Editing an antibody Fv against an archaeal SUI1 homolog

A helical surface that mixes charged and greasy side chains poses a double problem: a binder must cover the nonpolar patches without stranding the charges beside them. The SUI1 homolog of Thermococcus sp. Bubb.Bath, a protein translation factor, presented such a surface, with leucines and a methionine lying among glutamates and lysines.

Target sequence: MPRIVNPLDEMLFKEVLKEQQRIRVYVERARYGKLKTIIEGIDDKEFDLDDIAKKLKAKLACGGTVKKGRIELQGDHRDRIKTLLGGLGFSEELIEVE

Starting Fv: VH: EVQLVESGGGLVQPGGSLRLSCATSGFTFSDYTMSWVRQPPGKALEWLGFIRPKKKGETTEYSASVKGRFSISRDNSQSILYLQMNTLRAEDSATYYCARIDDISNEMDYWGQGTSVTVSS VL: DIVMTQSPSSLAVSAGEKVTMSCKSSQSRLEGVNLTGYLAWYQQKPGQSPKLLIYWALIQQSGVPDRFTGSGSGTDFTLTINGVQAEDLAVYYCKQNFIGHTFGGGTKLELK

Modelled complex:
């Protein structure tokens, strides 16, 4: 892609890039037998993972953090996460929930 | 409970000026982006502009239809939003609403009841 | 500078029916752009202020009845009312917030 030199064209390009992100969603065990939901595959050089996590945490009413290019959410949110990520503009067809 | 109450509407001649106020309560006003929207009688809603919260520098953005003629400001100490309307035209006749923009959704989650502005020749 | 076109401009249905209405932007500059994260639906009942129904194209605002659902992606979106009730008499507006804010022209829902 050519270098983007104005803010509007950069905004348009970034939204097109969202559709191309290949995302994996799965759970890991946390302390005391609790689960956390892991979201990985979003390019953290192109997208603000902290902002995405903020929006997901608010809607899911859960805690969470961003570590090493991954979004970690307290609890098992596999039943809602694809719809929420779709609502943020990511392609549901490229989201694999395991 | 969140409340927004517009005031200052009325009858004004073409070319005149009018300042609308939006008194707010029930939330920390200085933390929110606030917006003005108008609706001519029987017509669609039209966004006019917004003003960002204090922590984002209270910067403003306007629709092309009013840029240069309308100005949005806020008084965070009194929790009041303002719309200064200059060089009014007949097509500015409408009900004017203030709205709060939610930071998560970036949508207008609370609206006032509106104040009527009539620009008559 | 984004234009959102709603259709139909009005429709009449019987209570209990399923209703769909459309909101689109067909500007070539938006080709490949997904507006889902910036698309909302508002309800305005006669004599009342607008009320937010759906944000991010798909997500119900708190307190909105389950019969209201949003769908679509890219630049083509749909609001569906599953089992219309008498209190749903209103004009429905879509709105984008990607570049500024732009409302559609509205769809007026009437009950037979």
């Amino acid at each position: 892609m050519p270098r983007i030199v104005n803010p509007l064209d950069e905004m348009l390009f970034k939204e097109v890039l969202k559709e191309q992100q290949r995302i994996r969603v799965y759970v890991e065990r946390a302390r005391y037998g609790k689960l956390k939901t892991i979201i990985e595959g979003i390019d953290d050089k192109e997208f603000d993972l902290d902002d995405i996590a903020k929006k997901l945490k608010a809607k899911l009413a859960c805690g969470g953090t961003v570590k090493k290019g991954r979004i970690e959410l307290q609890g098992d949110h596999r039943d809602r996460i694809k719809t929420l990520l779709g609502g943020l503009g990511f392609s549901e067809e490229l989201i694999e929930v395991e | 409970e969140v409340q927004l109450v517009e005031s200052g509407g009325g009858l004004v001649q073409p070319g005149g000026s009018l300042r609308l106020s939006c008194a707010t309560s029930g939330f920390t006003f200085s933390d929110y982006t606030m917006s003005w929207v108008r609706q001519p009688p029987g017509k669609a809603l039209e966004w006019l502009g917004f003003i960002r919260p204090k922590k984002k520098g209270e910067t403003t953005e306007y629709s092309a239809s009013v840029k240069g003629r309308f100005s949005i400001s806020r008084d965070n100490s009194q929790s009041i939003l303002y719309l200064q309307m200059n060089t009014l035209r007949a097509e500015d006749s409408a009900t004017y609403y203030c709205a709060r923009i939610d930071d998560i959704s970036n949508e207008m989650d609370y609206w006032g009841q509106g104040t009527s502005v009539t620009v008559s020749s | 500078d984004i234009v959102m076109t709603q259709s139909p401009s009005s429709l009449a249905v019987s209570a209990g029916e399923k209703v769909t209405m459309s909101c689109k932007s067909s500007q070539s500059r938006l080709e490949g752009v997904n507006l889902t994260g910036y698309l909302a639906w508002y309800q305005q009942k006669p004599g009342q202020s607008p009320k937010l129904l759906i944000y991010w194209a798909l997500i119900q605002q708190s307190g909105v009845p389950d019969r209201f659902t949003g769908s679509g992606s890219g630049t083509d979106f749909t609001l569906t009312i599953n089992g219309v009730q008498a209190e749903d008499l209103a004009v429905y507006y879509c709105k984008q917030n990607f570049i500024g804010h732009t409302f559609g022209g509205g769809t007026k829902l009437e009950l037979k």

Every structure and outcome here was computed, and none was measured at the bench. Binder residues carry H: for the heavy chain or L: for the light, target residues carry no prefix, and numbering is sequential along each chain.

At the start, the light chain made most of the contacts, reaching L8, M11, L12, E15 and E19 on one side and K55, K59, L84 and G87 to G89 on the other. CDR-H3 met the helix bearing K54, K55 and A58. Each mutant was built on the best design so far, the incumbent, and compared with it.

Mutant 1. The variant with L:Y38→W and L:L58→M was predicted to bind more weakly than the starting design. L:Y38, in CDR-L1, had hydrogen-bonded to E15, and L:L58, in CDR-L2, had rested against G87. The mutant could not be placed reliably on the target. Tryptophan's larger ring may have fitted poorly beside E15, but the edits were not separated, and both were dropped.

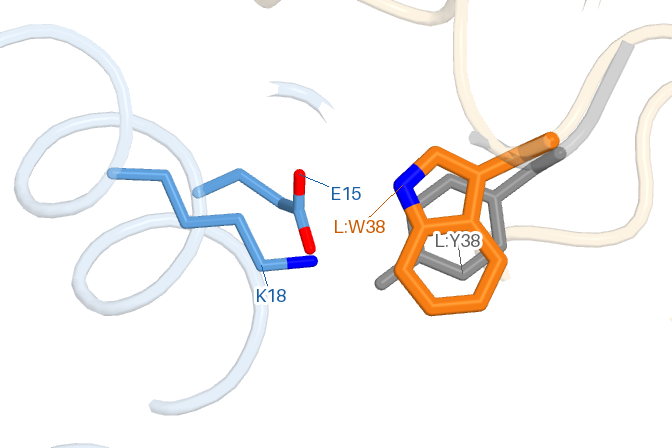
L:Y38→W beside E15 and K18, with the old side chain gray, the new one orange and target residues blue. The close-ups each come from a single predicted structure, whose polar contacts are dashed; the text counts only contacts that most of the models share.

Mutant 2. When the binder took on L:Y38→H and L:Y55→H, the computed result was an improvement in binding. L:H38 kept the hydrogen bond to E15 with a smaller ring. At framework position L:55, tyrosine had only grazed K59, whereas histidine lay against it and formed a hydrogen bond, as an unprotonated ring nitrogen can with lysine. L:L30 also reached L12. The pair shared the credit, and this mutant became the incumbent.

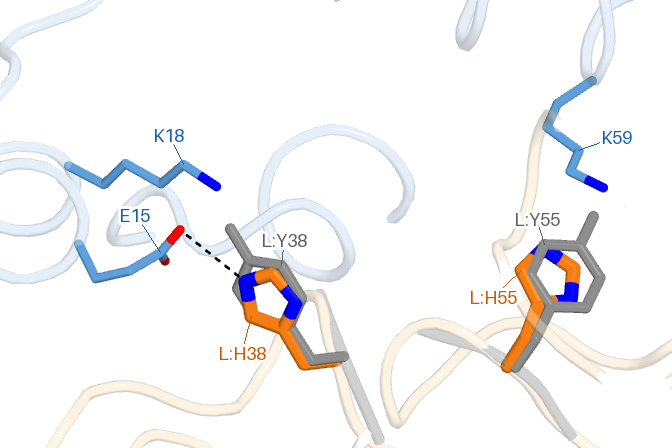
L:Y38→H and L:Y55→H with E15, K18 and K59.

Mutant 3. With L:V33→A, L:H55→D and L:L58→H, the binder was expected to hold the target about as before. L:D55 turned the hydrogen bond with K59 into a salt bridge, but L:A33 withdrew from L12, and L:H58 gave up most of leucine's contact with G86 and G87. Gains and losses may have cancelled. The incumbent stayed.

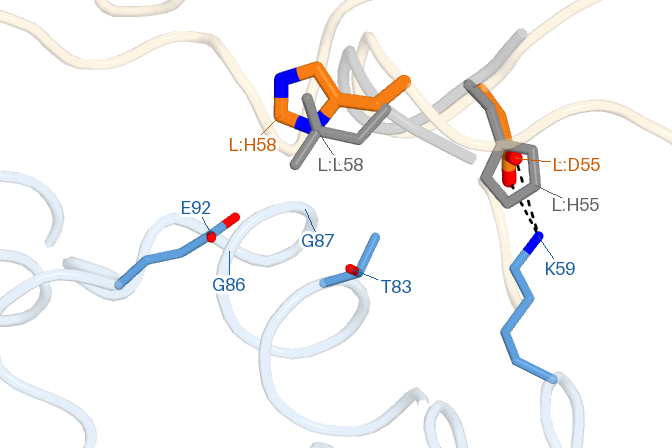
L:L58→H and L:H55→D with K59, T83, G86, G87 and E92.

Mutant 4. Upon H:I104→W, L:R29→N and L:I59→V, the complex was predicted to form far less readily. H:I104, in CDR-H3, had nestled against K54, K55 and A58, L:R29 had paired with D9, and L:I59 had touched T83 and L84. No dependable binding mode emerged. Crowding by tryptophan and the loss of arginine's charge were both plausible causes, and none of the edits was kept.

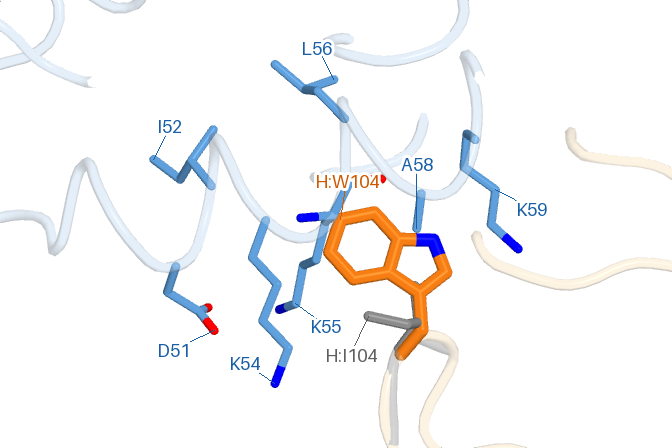
H:I104→W, laid onto the earlier design's pose, near K54, K55, A58 and K59.

Mutant 5. When L:L58→T was applied, the modelled hold on the target weakened. Leucine had covered G86 and G87, while threonine made no consistent contact. Nearby, L:T36 lost G87, and L:N34 traded its hydrogen bond with the G89 backbone for one with E19. Threonine was probably too short to reach this glycine-rich end of the helix, and leucine stayed.

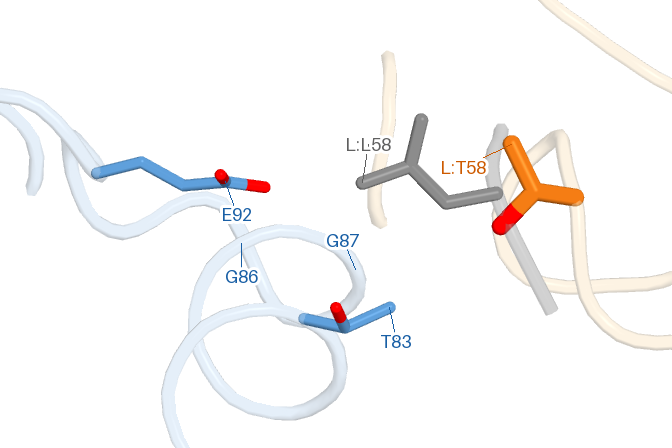
L:L58→T with T83, G86, G87 and E92.

Mutant 6. The L:H38→E variant was predicted to bind far more weakly than the incumbent. Histidine had hydrogen-bonded to E15, and glutamate left the Fv without a credible placement. The likely reason was repulsion, since a potential hydrogen-bond donor had become a carboxylate facing another carboxylate. The edit was discarded.

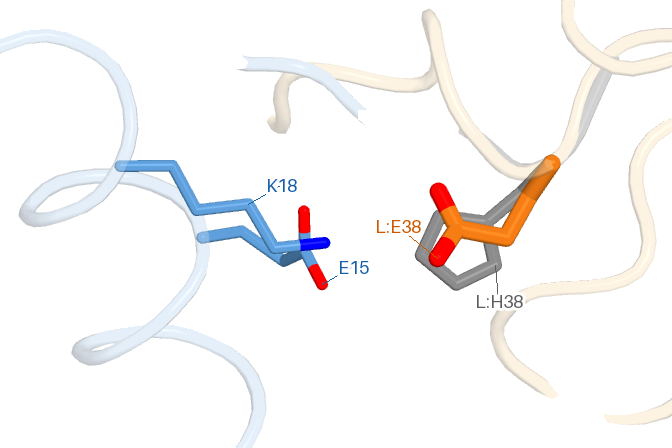
L:H38→E, laid onto the earlier design's pose, beside E15 and K18.

Mutant 7. Adding H:D103→E, L:L58→K and L:F98→L gave a computed improvement in binding. H:E103 preserved the CDR-H3 salt bridge with K54. L:K58, long and positively charged, exchanged leucine's contact with the glycines for a salt bridge to E92. In CDR-L3, L:L98 still met L12 and E15 but released M11, while L:H38 settled closer to E15. The new charge pair was an appealing explanation, though an unproven one. All three edits entered the incumbent.

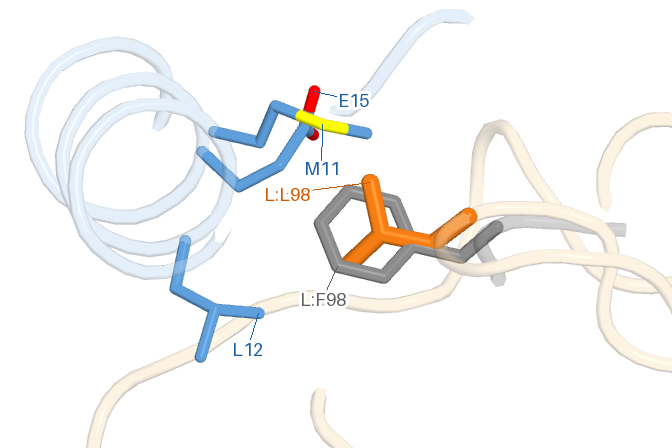
L:F98→L with M11, L12 and E15.

Mutant 8. With L:R29→M, L:G37→R and L:I59→Y, the binder was expected to bind far less avidly. L:M29 lost arginine's contact with L12. L:R37 bridged to E15, and L:Y59 spread over K59, L84, G87 and L88, where isoleucine had only brushed T83 and L84. However, the Fv shifted, carrying L:V33 from L12 to F47 and D48 and breaking the salt bridge between H:E103 and K54. Attractive local contacts had apparently come at the expense of the overall fit, and the mutant was set aside.

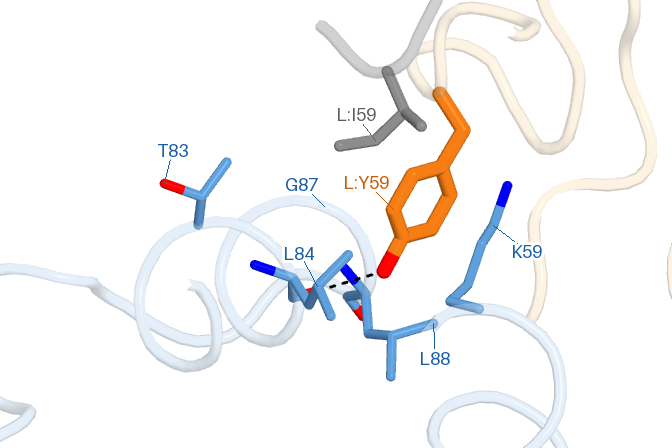
L:I59→Y with K59, T83, L84, G87 and L88.

Mutant 9. Upon the reversions L:H55→Y and L:L98→F, the modelled complex formed less readily. Phenylalanine regained M11, but tyrosine forfeited the hydrogen bond to K59, and L:W56 lost touch with that lysine too. This suggested that engaging K59 mattered, although the edit at L:98 could also have contributed. Histidine and leucine were retained.

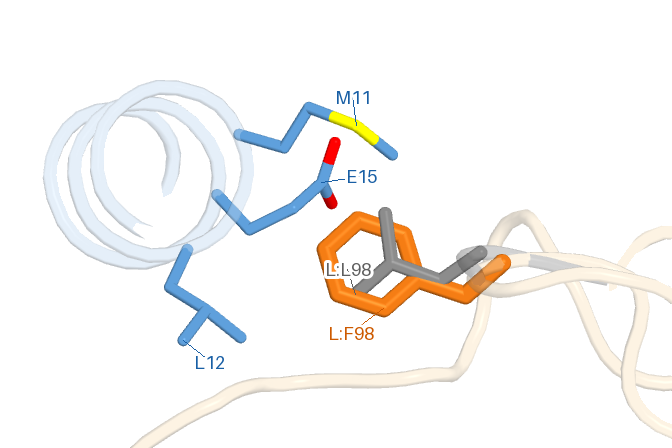
L:L98→F with M11, L12 and E15.

Mutant 10. When H:E103→D was applied, predicted binding persisted essentially unchanged. Either acid formed the salt bridge with K54, so the length of the side chain seemed to matter little. By inference, the gain in mutant 7 had come mainly from its light-chain edits. Glutamate stayed.

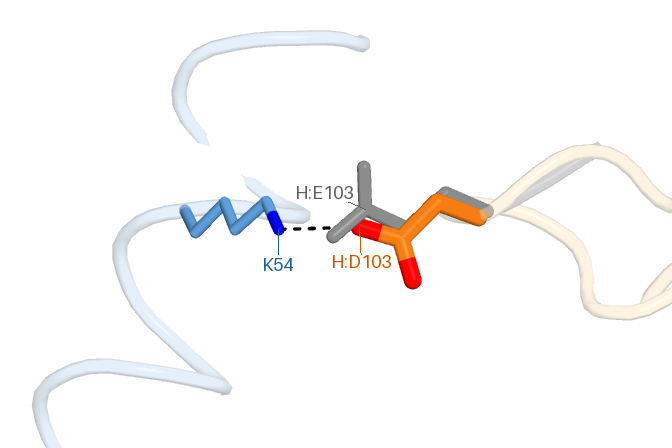
H:E103→D with K54.

Mutant 11. The variant with L:H55→V and L:L98→A was predicted to bind far more weakly than the incumbent. Valine could not hydrogen-bond to K59 and scarcely reached it. Alanine touched M11 but left L12 and E15, and L:H38 lay less closely against E15. Although L:Q61 picked up a hydrogen bond to K59, that apparently did not repay shrinking both side chains. Neither edit was kept.

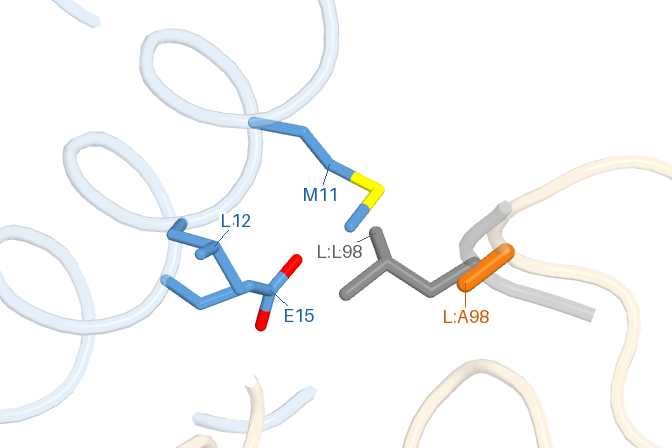
L:L98→A with M11, L12 and E15.

Mutant 12. When the binder took on L:G32→R, the computed result was better binding. This CDR-L1 glycine had merely skimmed V16 and E19, whereas arginine formed a salt bridge with E19. L:N34 also gained contact with E15 and V16, including a hydrogen bond to the E15 backbone, while L:V33 left L12. The gain belonged to this lone edit, probably through both charge pairing and a resettled loop, and the mutant became the incumbent.

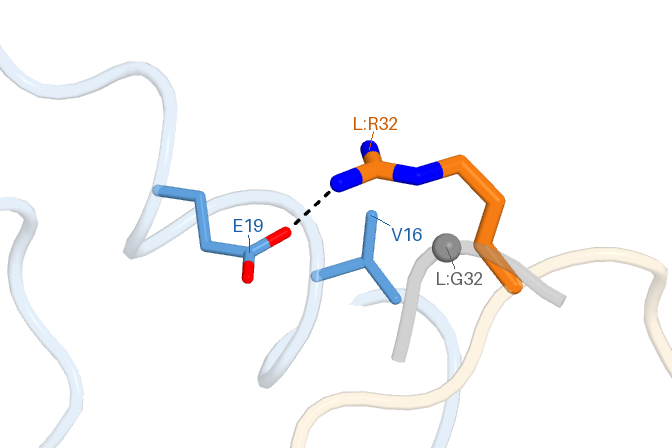
L:G32→R with V16 and E19.

Mutant 13. With H:I104→Q, the binder was expected to bind less avidly. Isoleucine had spanned K54, K55 and A58, but glutamine kept only K55. Lysine stems are hydrocarbon, so together with alanine they likely offered a nonpolar patch that suited a polar amide poorly. Isoleucine stayed.

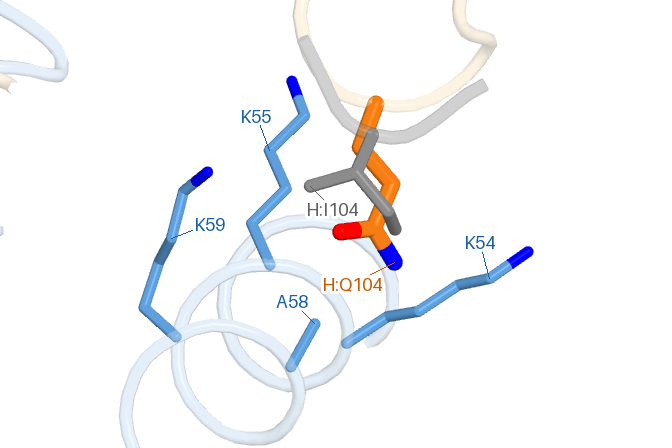
H:I104→Q with K54, K55, A58 and K59.

Mutant 14. Upon L:L30→V, the modelled complex formed about as readily. Valine touched L12 just as leucine had, and L:Q27 replaced L:R29 against the same residue. This CDR-L1 position seemed to tolerate a smaller aliphatic side chain, but with no clear gain the incumbent stood.

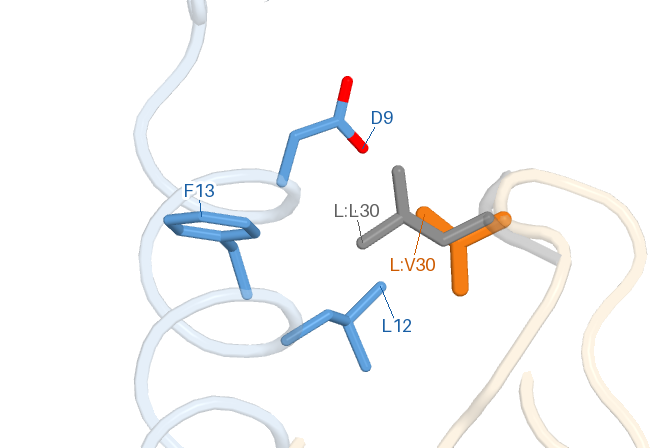
L:L30→V with D9, L12 and F13.

Mutant 15. When L:G37→W and L:K58→H were applied, the predicted hold on the target weakened sharply. L:G37 had made a backbone-to-backbone hydrogen bond with G87, and L:K58 had lain along T83 and G86 while pairing with E92. The mutant found no convincing position. So close a backbone approach probably left no room for an indole, and histidine lacked lysine's reach and dependable charge. Both edits were rejected.

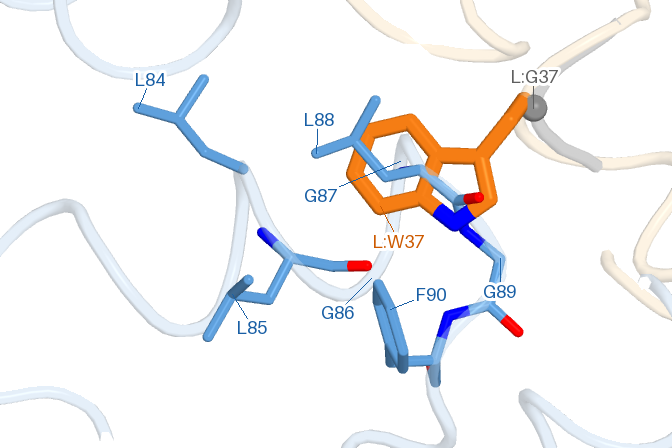
L:G37→W, laid onto the earlier design's pose, beside the stretch from L84 to F90.

Mutant 16. The variant with L:H38→N and L:I59→F was predicted to bind far more weakly than the incumbent. Asparagine lost histidine's hydrogen bond and close contact with E15. Phenylalanine covered T83, L84 and G87 more fully than isoleucine had, yet the backbone hydrogen bonds from L:G37 to G87 and from L:N34 to E15 disappeared. Either edit might have unseated CDR-L1, and neither was carried forward.

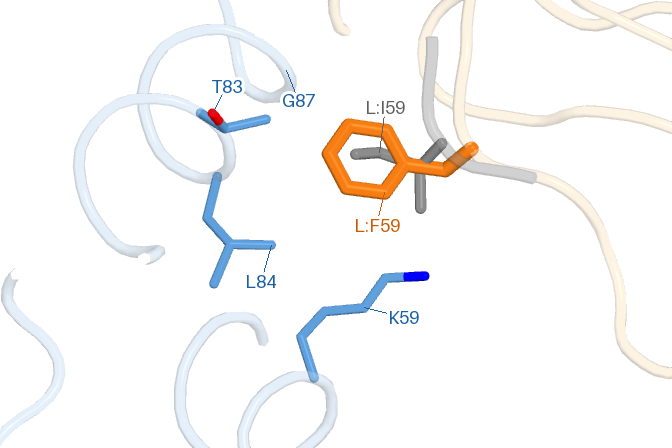
L:I59→F with K59, T83, L84 and G87.

Mutant 17. Introducing H:I104→L and L:L98→V brought a large computed loss of binding. H:I104 had fitted against K54, K55 and A58, and L:L98 against M11 and E15. No trustworthy arrangement remained to explain the result. Both swaps preserved nonpolar character, which suggested that shape mattered at one position or both. The incumbent stayed.

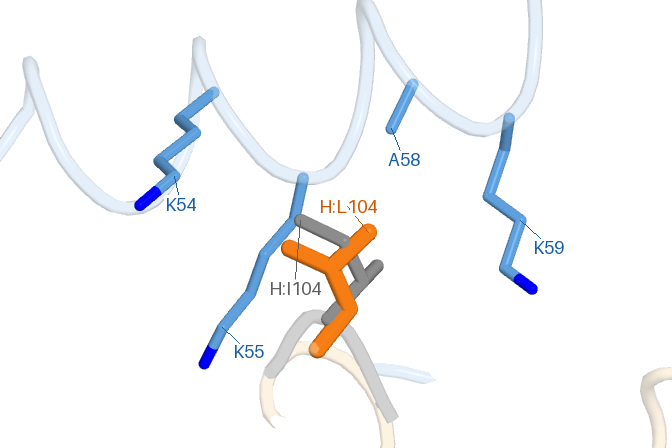
H:I104→L with K54, K55, A58 and K59.

The best design overall was mutant 12, which carried H:D103→E, L:G32→R, L:Y38→H, L:Y55→H, L:L58→K and L:F98→L. It was predicted to bind far better than the starting Fv, with a confidently modelled interface.

Final Fv: VH: EVQLVESGGGLVQPGGSLRLSCATSGFTFSDYTMSWVRQPPGKALEWLGFIRPKKKGETTEYSASVKGRFSISRDNSQSILYLQMNTLRAEDSATYYCARIDEISNEMDYWGQGTSVTVSS VL: DIVMTQSPSSLAVSAGEKVTMSCKSSQSRLERVNLTGHLAWYQQKPGQSPKLLIHWAKIQQSGVPDRFTGSGSGTDFTLTINGVQAEDLAVYYCKQNLIGHTFGGGTKLELK

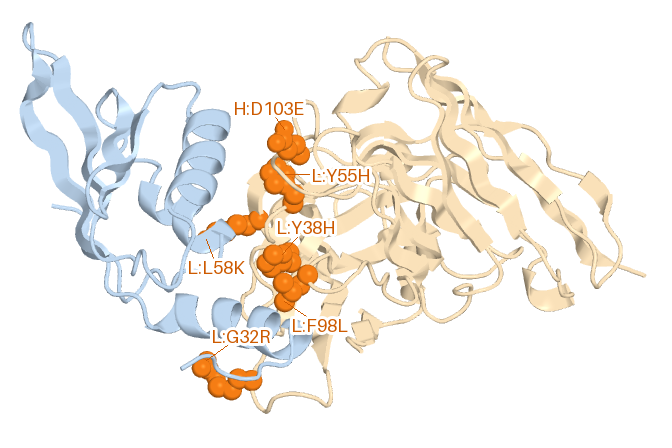
The whole final complex, with the target pale blue, the binder pale orange and side chains that differ from the start as orange spheres.

The predictions favored a binder that answered the target's charges: arginine at L:32 for E19, lysine at L:58 for E92, arginine at L:29 for D9, and either acid at H:103 for K54. Histidines at L:38 and L:55 supplied hydrogen bonds to E15 and K59. Of these, only L:R32 was shown to bring a predicted gain on its own.

Between the charges, the predictions favored well-fitted nonpolar side chains: isoleucine at H:104 against the lysine stems and A58, leucine at L:98 against M11 and E15, and leucine or valine at L:30 against L12. The unedited L:W56, L:I99 and L:N34 completed the interface, and glycine at L:37 allowed the backbones to meet at G87.

The clearest things to avoid, judged from single edits, were an acid at L:38, a short threonine at L:58 and a polar glutamine at H:104. Bulky residues at L:37, aromatic rings at L:59 and smaller side chains at L:98 also accompanied large predicted losses, though always alongside other edits.